# Designing an antibody Fv against a Rap1a domain protein

The target is a Rap1a immunity protein domain-containing protein from Sphingomonadales, or possibly one domain of it. The site is mostly helical, with adjoining loops, and mixes leucines and alanines with polar and charged residues.

Target sequence: MRFVFIGSVLLATTAPAAAAPGDMDVQTFLAKAEKLEKKGALALLSSDLKVLKREAEGAAKTYRTRIVADQEAGRQPHSCPPKGKQAMTSDELLGHLRSYPAAKRPSVSMKTAFADLMQKRFPCS

Starting Fv: VH: QITLKESGPTLVKPTQTLTLTCTVSGFLLIKSQRNWIRQPPGKALEWLGVIGYDGERIYNAAFMSRLTITKDNSKNQVVLTMNNMDPVDTATYYCARLKFIRLFKYKMYWGQGTLVTVSS VL: DIQMTQSPSSLSASVGDRVTITCKASQDIFGFLAWYQQKPGKAPKLLIYDVLTRGTGVPDRFSGSGYGTDFTFTISSLQPEDIATYFCQQFFEGNMTFGQGTKLEIK

Predicted starting complex, target first:
Amino acid sequence: MRFVFIGSVLLATTAPAAAAPGDMDVQTFLAKAEKLEKKGALALLSSDLKVLKREAEGAAKTYRTRIVADQEAGRQPHSCPPKGKQAMTSDELLGHLRSYPAAKRPSVSMKTAFADLMQKRFPCS
Amino acid sequence: QITLKESGPTLVKPTQTLTLTCTVSGFLLIKSQRNWIRQPPGKALEWLGVIGYDGERIYNAAFMSRLTITKDNSKNQVVLTMNNMDPVDTATYYCARLKFIRLFKYKMYWGQGTLVTVSS
Amino acid sequence: DIQMTQSPSSLSASVGDRVTITCKASQDIFGFLAWYQQKPGKAPKLLIYDVLTRGTGVPDRFSGSGYGTDFTFTISSLQPEDIATYFCQQFFEGNMTFGQGTKLEIK
């Protein structure tokens, strides 16, 4: 699976004041991901797959909103991705999550982890 | 190479029960979901339901009162039963396999479909 | 149910044209989106899954994009064999639902 981040040219759609996906911690995310990987095709009936995808996409949406807001305000954004579509594989995301020391994973949210990954991939010079 | 083939009656009278069978060939049955999906002539596809290889089932709420999906692993078959057929149920019925490739990556593979006409 | 609203319902274009079809979901589907081609009398053929990933053997003139509720399917240079109906599909929650389709014809 790929997560698509489209740079500063997209306008964010308005969303109701519901709880935003992406608050799950990295340890919980990885534990559920590993359980699903062991299930193979049965994972596709699991509500956990949909929850994990919702968390990852929510983290990406939150970060995109942050970058757009900083750019529109003339501030230097947290990271400097190229304009246009940016592909990120699930293997790249999961590898990044696994790079956190095990003791730290419960205190890192998916939102924080995604922002860290974007800064790592696309640092501002 | 895995193939999916739908079989059953092509003509059903109103109020009768439709039974369709999906047979899987190619000797790879494990770890896949089997879906039933239909397409009324000239209209959008409608998902009916799914059964996993462990027997867990999810049905479309609009059809669940008259829909049963079962399987027979020894025959490599999944069976759709739909009660109380009506002329509006006339459609091409598809069996489809949802294959998990890896986390967040999956594909759907379709049988060729069978047209079921519901008329007096 | 998550409704998938597709636009346009029909489209006529010339060989070599860029063709764009859109789908809008009634709620966020978190990238659980696929695009299909269906020729008369045939089963749907998967072109794009996971928003932007081409299926095996699918030419690179077919592409997908979008996120959240708004998705776009593009044929970069229309070929005569691309005459078909195209539709989107979500698989995020419960019922899979499909767009009503866009019938594509060559001028």

Binder residues are marked HC (heavy chain) or LC (light chain), and unmarked residues belong to the target. Numbering is sequential along each chain. All structures and outcomes are computed predictions, not measurements, and real binding may differ.

## 1. HC 104 and LC 30

Once F to K at HC position 104 and F to T at LC position 30 are made, the predicted interaction is undermined. Both replace aromatic loop residues with polar ones, but neither this candidate nor the start docks reliably, so contacts cannot explain the loss.

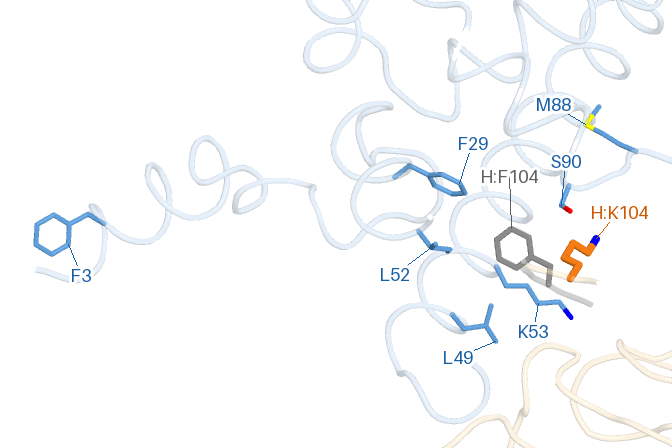
F (gray) to K (orange) at HC position 104, with target residues including L49, L52 and K53 in blue. Dashes in these pictures mark polar contacts in a single prediction; the description keeps to bonds found in a majority of the models.

## 2. HC 104 and LC 93

F to Y at HC position 104 with E to D at LC position 93 amounts to a predicted setback. The mutations are conservative, adding a hydroxyl and shortening an acid, and the binding geometry remains uncertain.

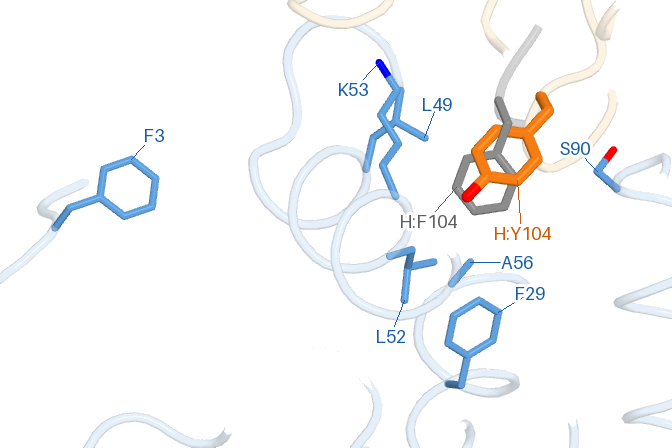
F to Y at HC position 104, with target F29, L49, L52 and K53.

## 3. LC 30 and LC 53

With F to D at LC position 30 and T to Y at LC position 53, predicted binding moves downward. CDR-L1 trades a ring for a charge while CDR-L2 gains a ring, and no dependable interface emerges.

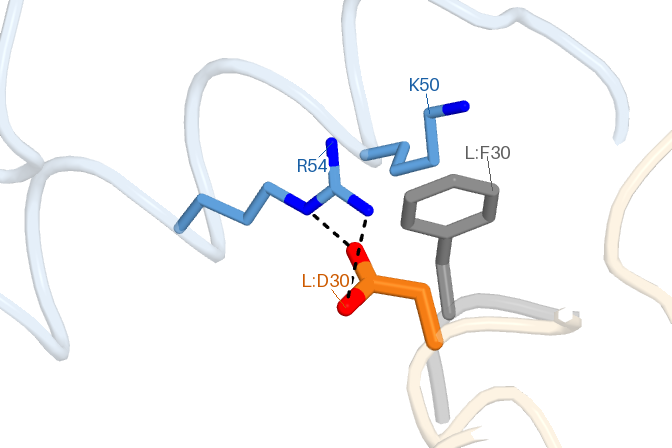
F to D at LC position 30, with target K50 and R54 and the old binder overlaid on the new pose.

## 4. LC 50 and LC 93

Introduced together, D to M at LC position 50 and E to W at LC position 93 compromise the expected affinity. Exchanging two acids for larger hydrophobic residues does not settle the binder's placement.

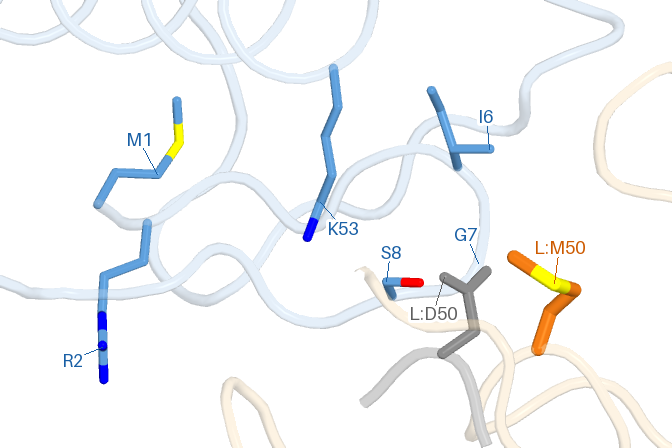
D to M at LC position 50, with target M1, R2, I6 and K53.

## 5. HC 104 and LC 28

The binder bearing F to Y at HC position 104 and D to E at LC position 28 is predicted to bind worse than the running best. The tyrosine now accompanies a longer CDR-L1 acid, again without interpretable contacts.

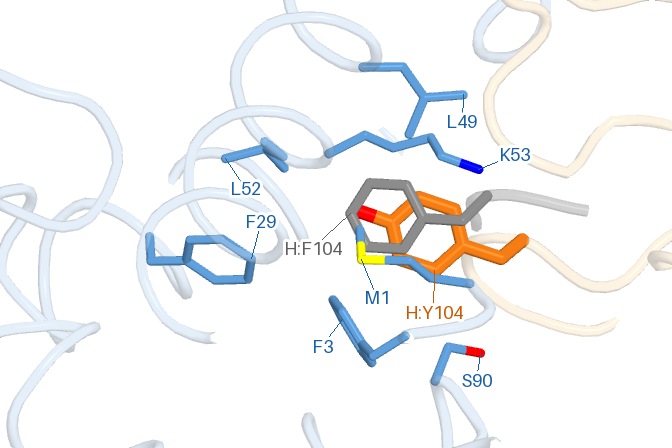
F to Y at HC position 104, with target F3, L49, L52 and K53.

## 6. LC 30 and LC 53

Relative to the running best, F to N at LC position 30 and T to V at LC position 53 seem to disfavor the modelled complex. Docking stays unresolved. Every polar replacement of LC F30 so far accompanies a loss, hinting that its ring is useful, although none is tested alone.

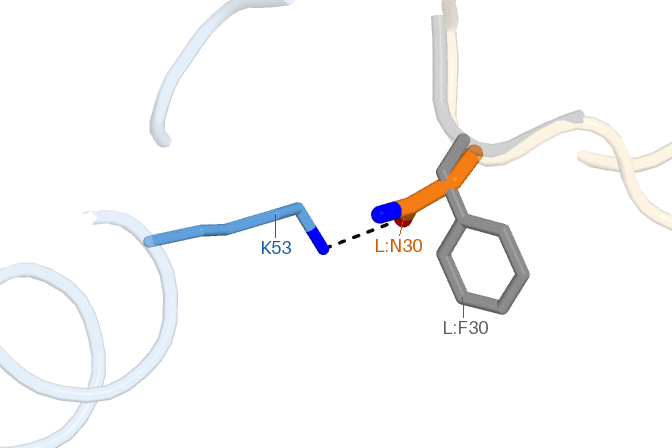
F to N at LC position 30, with target K53 and the old binder overlaid on the new pose.

## 7. HC 54 and HC 104

Once D to N at HC position 54 and F to Y at HC position 104 are made, the computed interaction weakens. Neutralizing the CDR-H2 acid yields no clear binding mode. HC Y104 has now lost with three different partners, suggesting that its hydroxyl is unwelcome.

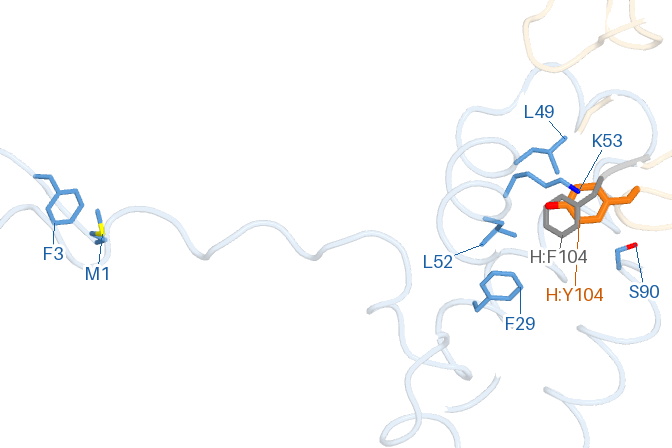
F to Y at HC position 104, with target L49, L52, K53 and S90.

## 8. HC 50 and LC 92

V to T at HC position 50 with F to Y at LC position 92 is predicted to be roughly neutral. Each introduces a hydroxyl with little change of shape. Placement is still uncertain, and the start remains the running best.

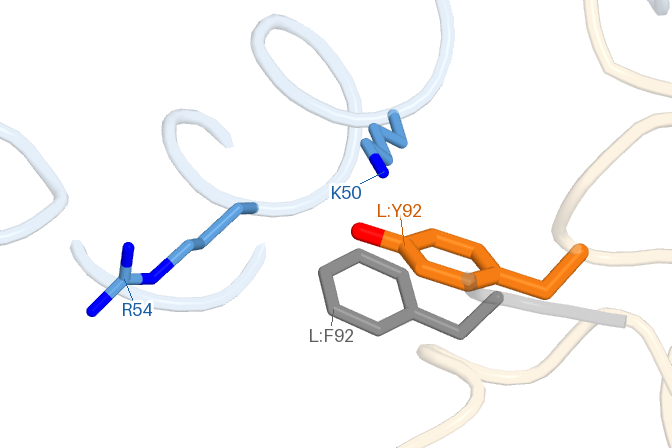
F to Y at LC position 92, with target K50 and R54.

## 9. HC 102 and HC 106

With R to E at HC position 102 and Y to F at HC position 106, predicted binding moves upward, and both CDR-H3 mutations are carried forward.

A defined interface now appears. HC E102 hydrogen-bonds to S90 and to the backbone of S90 and D91. A carboxylate can accept bonds from backbone amides, as arginine's side chain cannot, which may offset the nearby negative charge of D91. HC F106 rests against A41, L44 and L49, a nonpolar patch that plausibly prefers a ring without a hydroxyl. Neither mutation can be credited alone.

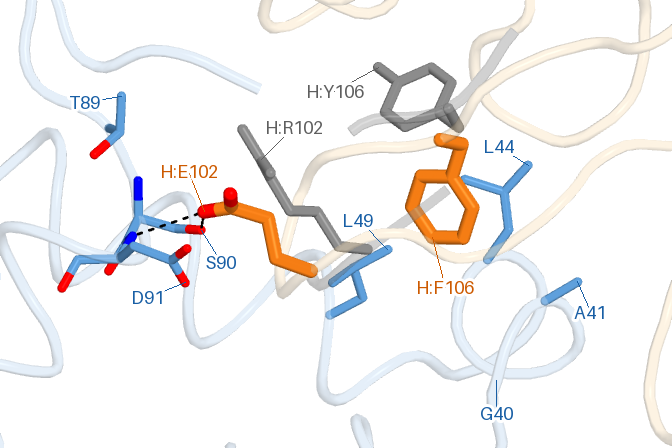
R to E at HC position 102 and Y to F at HC position 106, with target A41, L44, L49, S90 and D91.

## 10. HC 53 and HC 103

Introduced together, Y to F at HC position 53 and L to F at HC position 103 severely compromise predicted affinity. In the running best, HC Y53 contacts L42, while HC L103 nestles among A33, L36 and L49 and hydrogen-bonds to S90 through its backbone. The candidate no longer docks reliably, perhaps because a rigid ring fits poorly in the leucine's place.

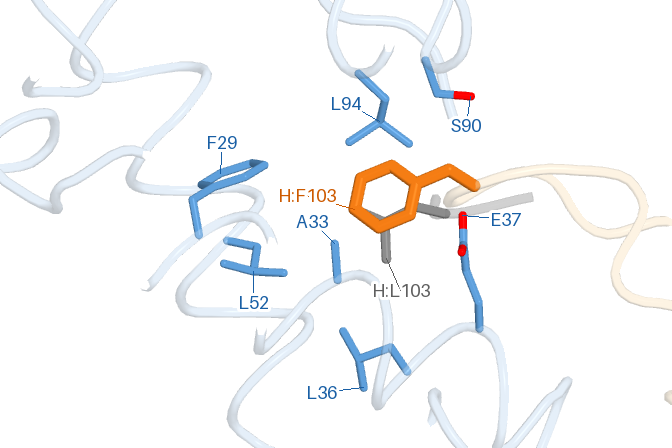
L to F at HC position 103, with target A33, L36, S90 and L94.

## 11. HC 98 and HC 104

The binder bearing L to G at HC position 98 and F to E at HC position 104 is expected to bind far worse. Beforehand, HC L98 only grazes A41 and L44, whereas HC F104 lies against M1, F3, L49, L52 and K53. Afterwards, no dependable arrangement remains. Burying a charge on this largely hydrophobic surface is probably costly, consistent with the earlier lysine, and glycine may also loosen CDR-H3.

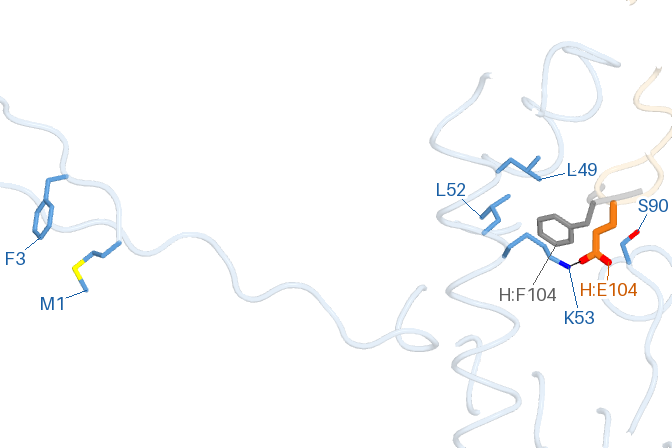
F to E at HC position 104, with target M1, F3, L49, L52 and K53.

## 12. HC 31 and LC 92

Relative to the running best, K to R at HC position 31 and F to Y at LC position 92 seem to disfavor the modelled complex. HC K31 had brushed G40 and LC F92 had leaned on K50, but placement now becomes uncertain. The same tyrosine belonged to a neutral pair in candidate 8, which tentatively implicates the bulkier arginine, though the background differs.

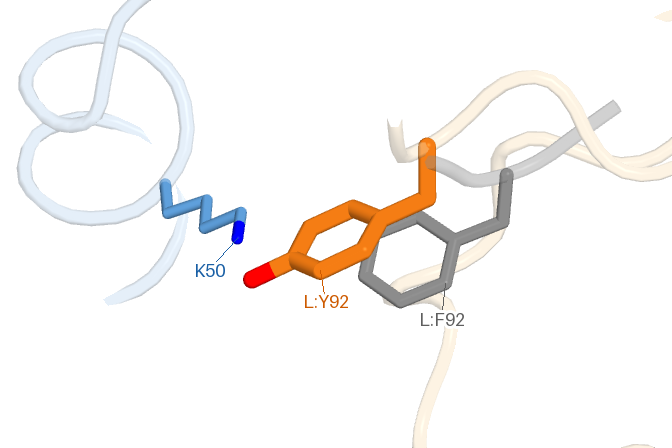
F to Y at LC position 92, with target K50.

## 13. LC 33 and LC 92

L to F at LC position 33 with F to H at LC position 92 is a large predicted improvement and becomes the running best. LC position 33 has no persistent target contact before or after, and LC H92 touches K50 more lightly than phenylalanine did. The contacts therefore do not explain the gain. One possibility is that LC F33 supports CDR-L1 from within.

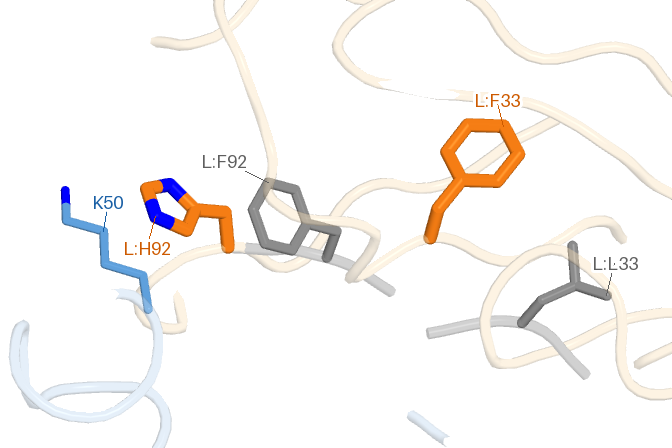
L to F at LC position 33 and F to H at LC position 92, with target K50.

## 14. HC 31 and LC 32

With K to H at HC position 31 and F to G at LC position 32, predicted binding falls sharply. HC K31 had rested on G40, and LC F32 had covered L44, L49 and K53. The candidate has no well-defined placement, plausibly because glycine leaves those leucines uncovered, although the histidine may contribute.

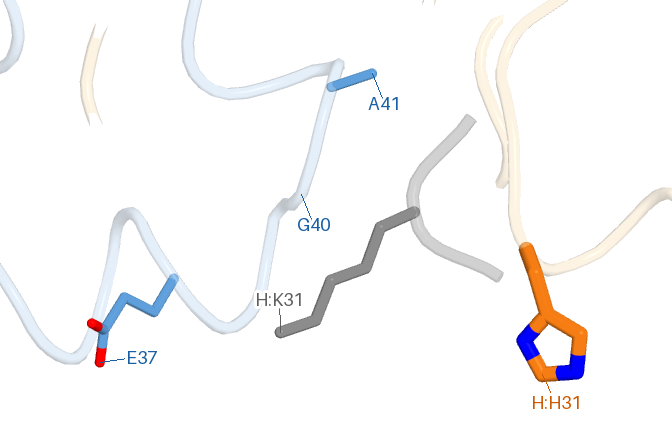
K to H at HC position 31, with target E37, G40 and A41 and the candidate overlaid on the earlier pose.

## 15. HC 33 and LC 96

Introduced together, Q to A at HC position 33 and M to F at LC position 96 improve the computed affinity, and both are kept.

HC Q33 had contacted A41 and hydrogen-bonded to its backbone, whereas the alanine sits against L42. LC F96 reaches L44, where methionine made no lasting contact. Elsewhere, HC V50 gains packing with L42 and HC L98 with A41, while HC F104 loses M1. A closer hydrophobic fit around A41, L42 and L44 appears to outweigh the lost hydrogen bond.

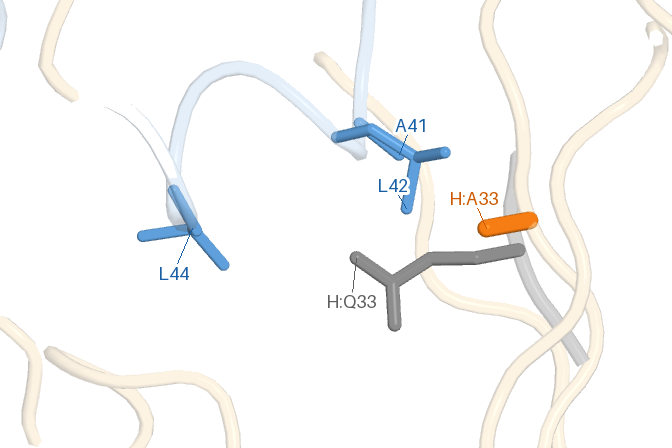
Q to A at HC position 33, with target A41, L42 and L44.

## 16. HC 31 and LC 32

The binder bearing K to E at HC position 31 and F to Y at LC position 32 is predicted to hold the target less well. In the running best, HC K31 lies against G40 and shares a backbone-to-backbone hydrogen bond with A41. Glutamate loses that bond and only skims both residues. LC Y32 retains L44, L49 and K53, so the visible loss is in CDR-H1, though the hydroxyl may also carry a cost.

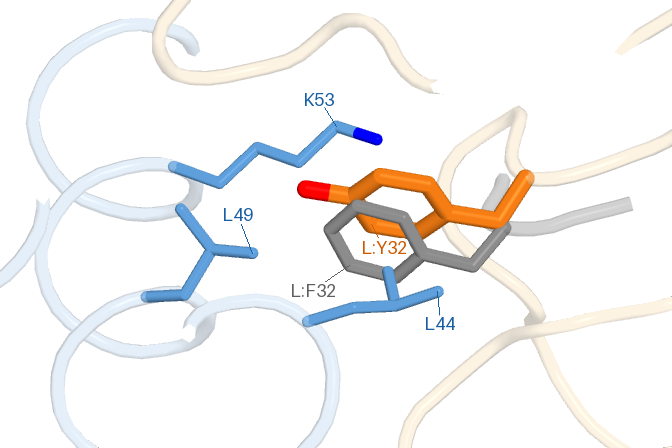
F to Y at LC position 32, with target L44, L49 and K53.

## 17. LC 29 and LC 32

Relative to the running best, I to V at LC position 29 and F to Y at LC position 32 seem to disfavor the modelled complex. Neither residue at LC position 29 steadily touches the target, and LC Y32 keeps L44 and L49 but loses K53. HC E56 gains a salt bridge with K39, while HC E102 loses its packing against T89. This second loss involving LC Y32 suggests that a hydroxyl suits the leucine patch poorly.

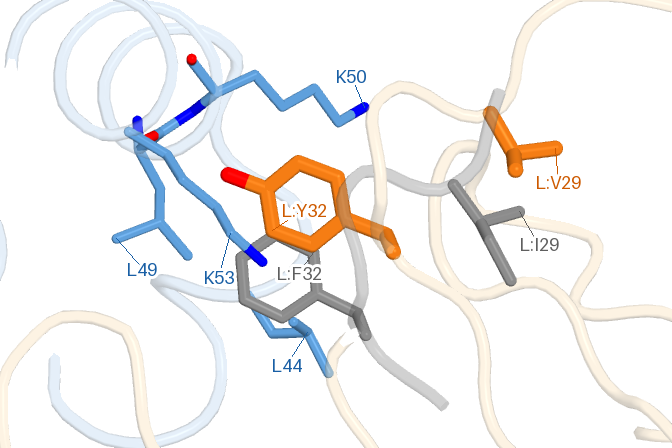
I to V at LC position 29 and F to Y at LC position 32, with target L44, L49, K50 and K53.

## The resulting design

Candidate 15 is the overall best, with a confidently modelled interface and far better predicted binding than the start. It carries the mutations of candidates 9, 13 and 15, giving HC A33, HC E102, HC F106, LC F33, LC H92 and LC F96.

Final Fv: VH: QITLKESGPTLVKPTQTLTLTCTVSGFLLIKSARNWIRQPPGKALEWLGVIGYDGERIYNAAFMSRLTITKDNSKNQVVLTMNNMDPVDTATYYCARLKFIELFKFKMYWGQGTLVTVSS VL: DIQMTQSPSSLSASVGDRVTITCKASQDIFGFFAWYQQKPGKAPKLLIYDVLTRGTGVPDRFSGSGYGTDFTFTISSLQPEDIATYFCQQFHEGNFTFGQGTKLEIK

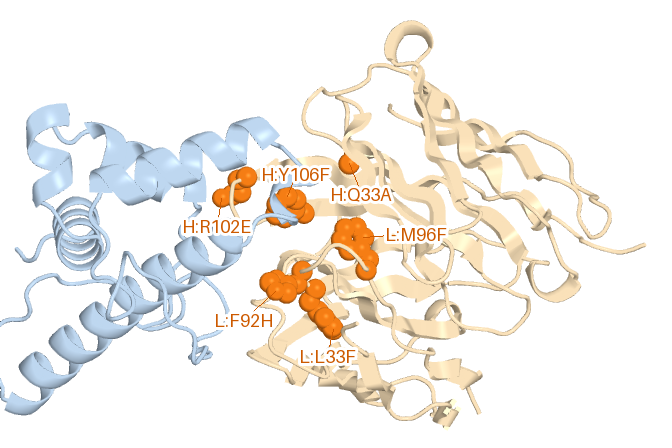
The final complex, with the target pale blue, the binder pale orange and side chains that differ from the start as orange spheres.

The predictions favor a hydrophobic center, with phenylalanines at HC 106, LC 32, LC 91 and LC 96 around L44, HC F104 against L49 and L52, and HC L103 among A33, L36, L49 and L94. Small nonpolar side chains at HC 33 and HC 50 suit L42. Polar anchors complete the fit: HC E102 bonds to S90 and D91, and the backbone of HC K31 to A41. LC F30 and LC H92 meet K50, and the pairing of LC H92 with LC F33 is favored for unclear reasons.

Because mutations come in pairs, what to avoid is inferred. The predictions disfavor charge or a hydroxyl at HC 104, glycine or tyrosine at LC 32, phenylalanine at HC 103, small polar residues at LC 30, and arginine, histidine or glutamate in place of HC K31.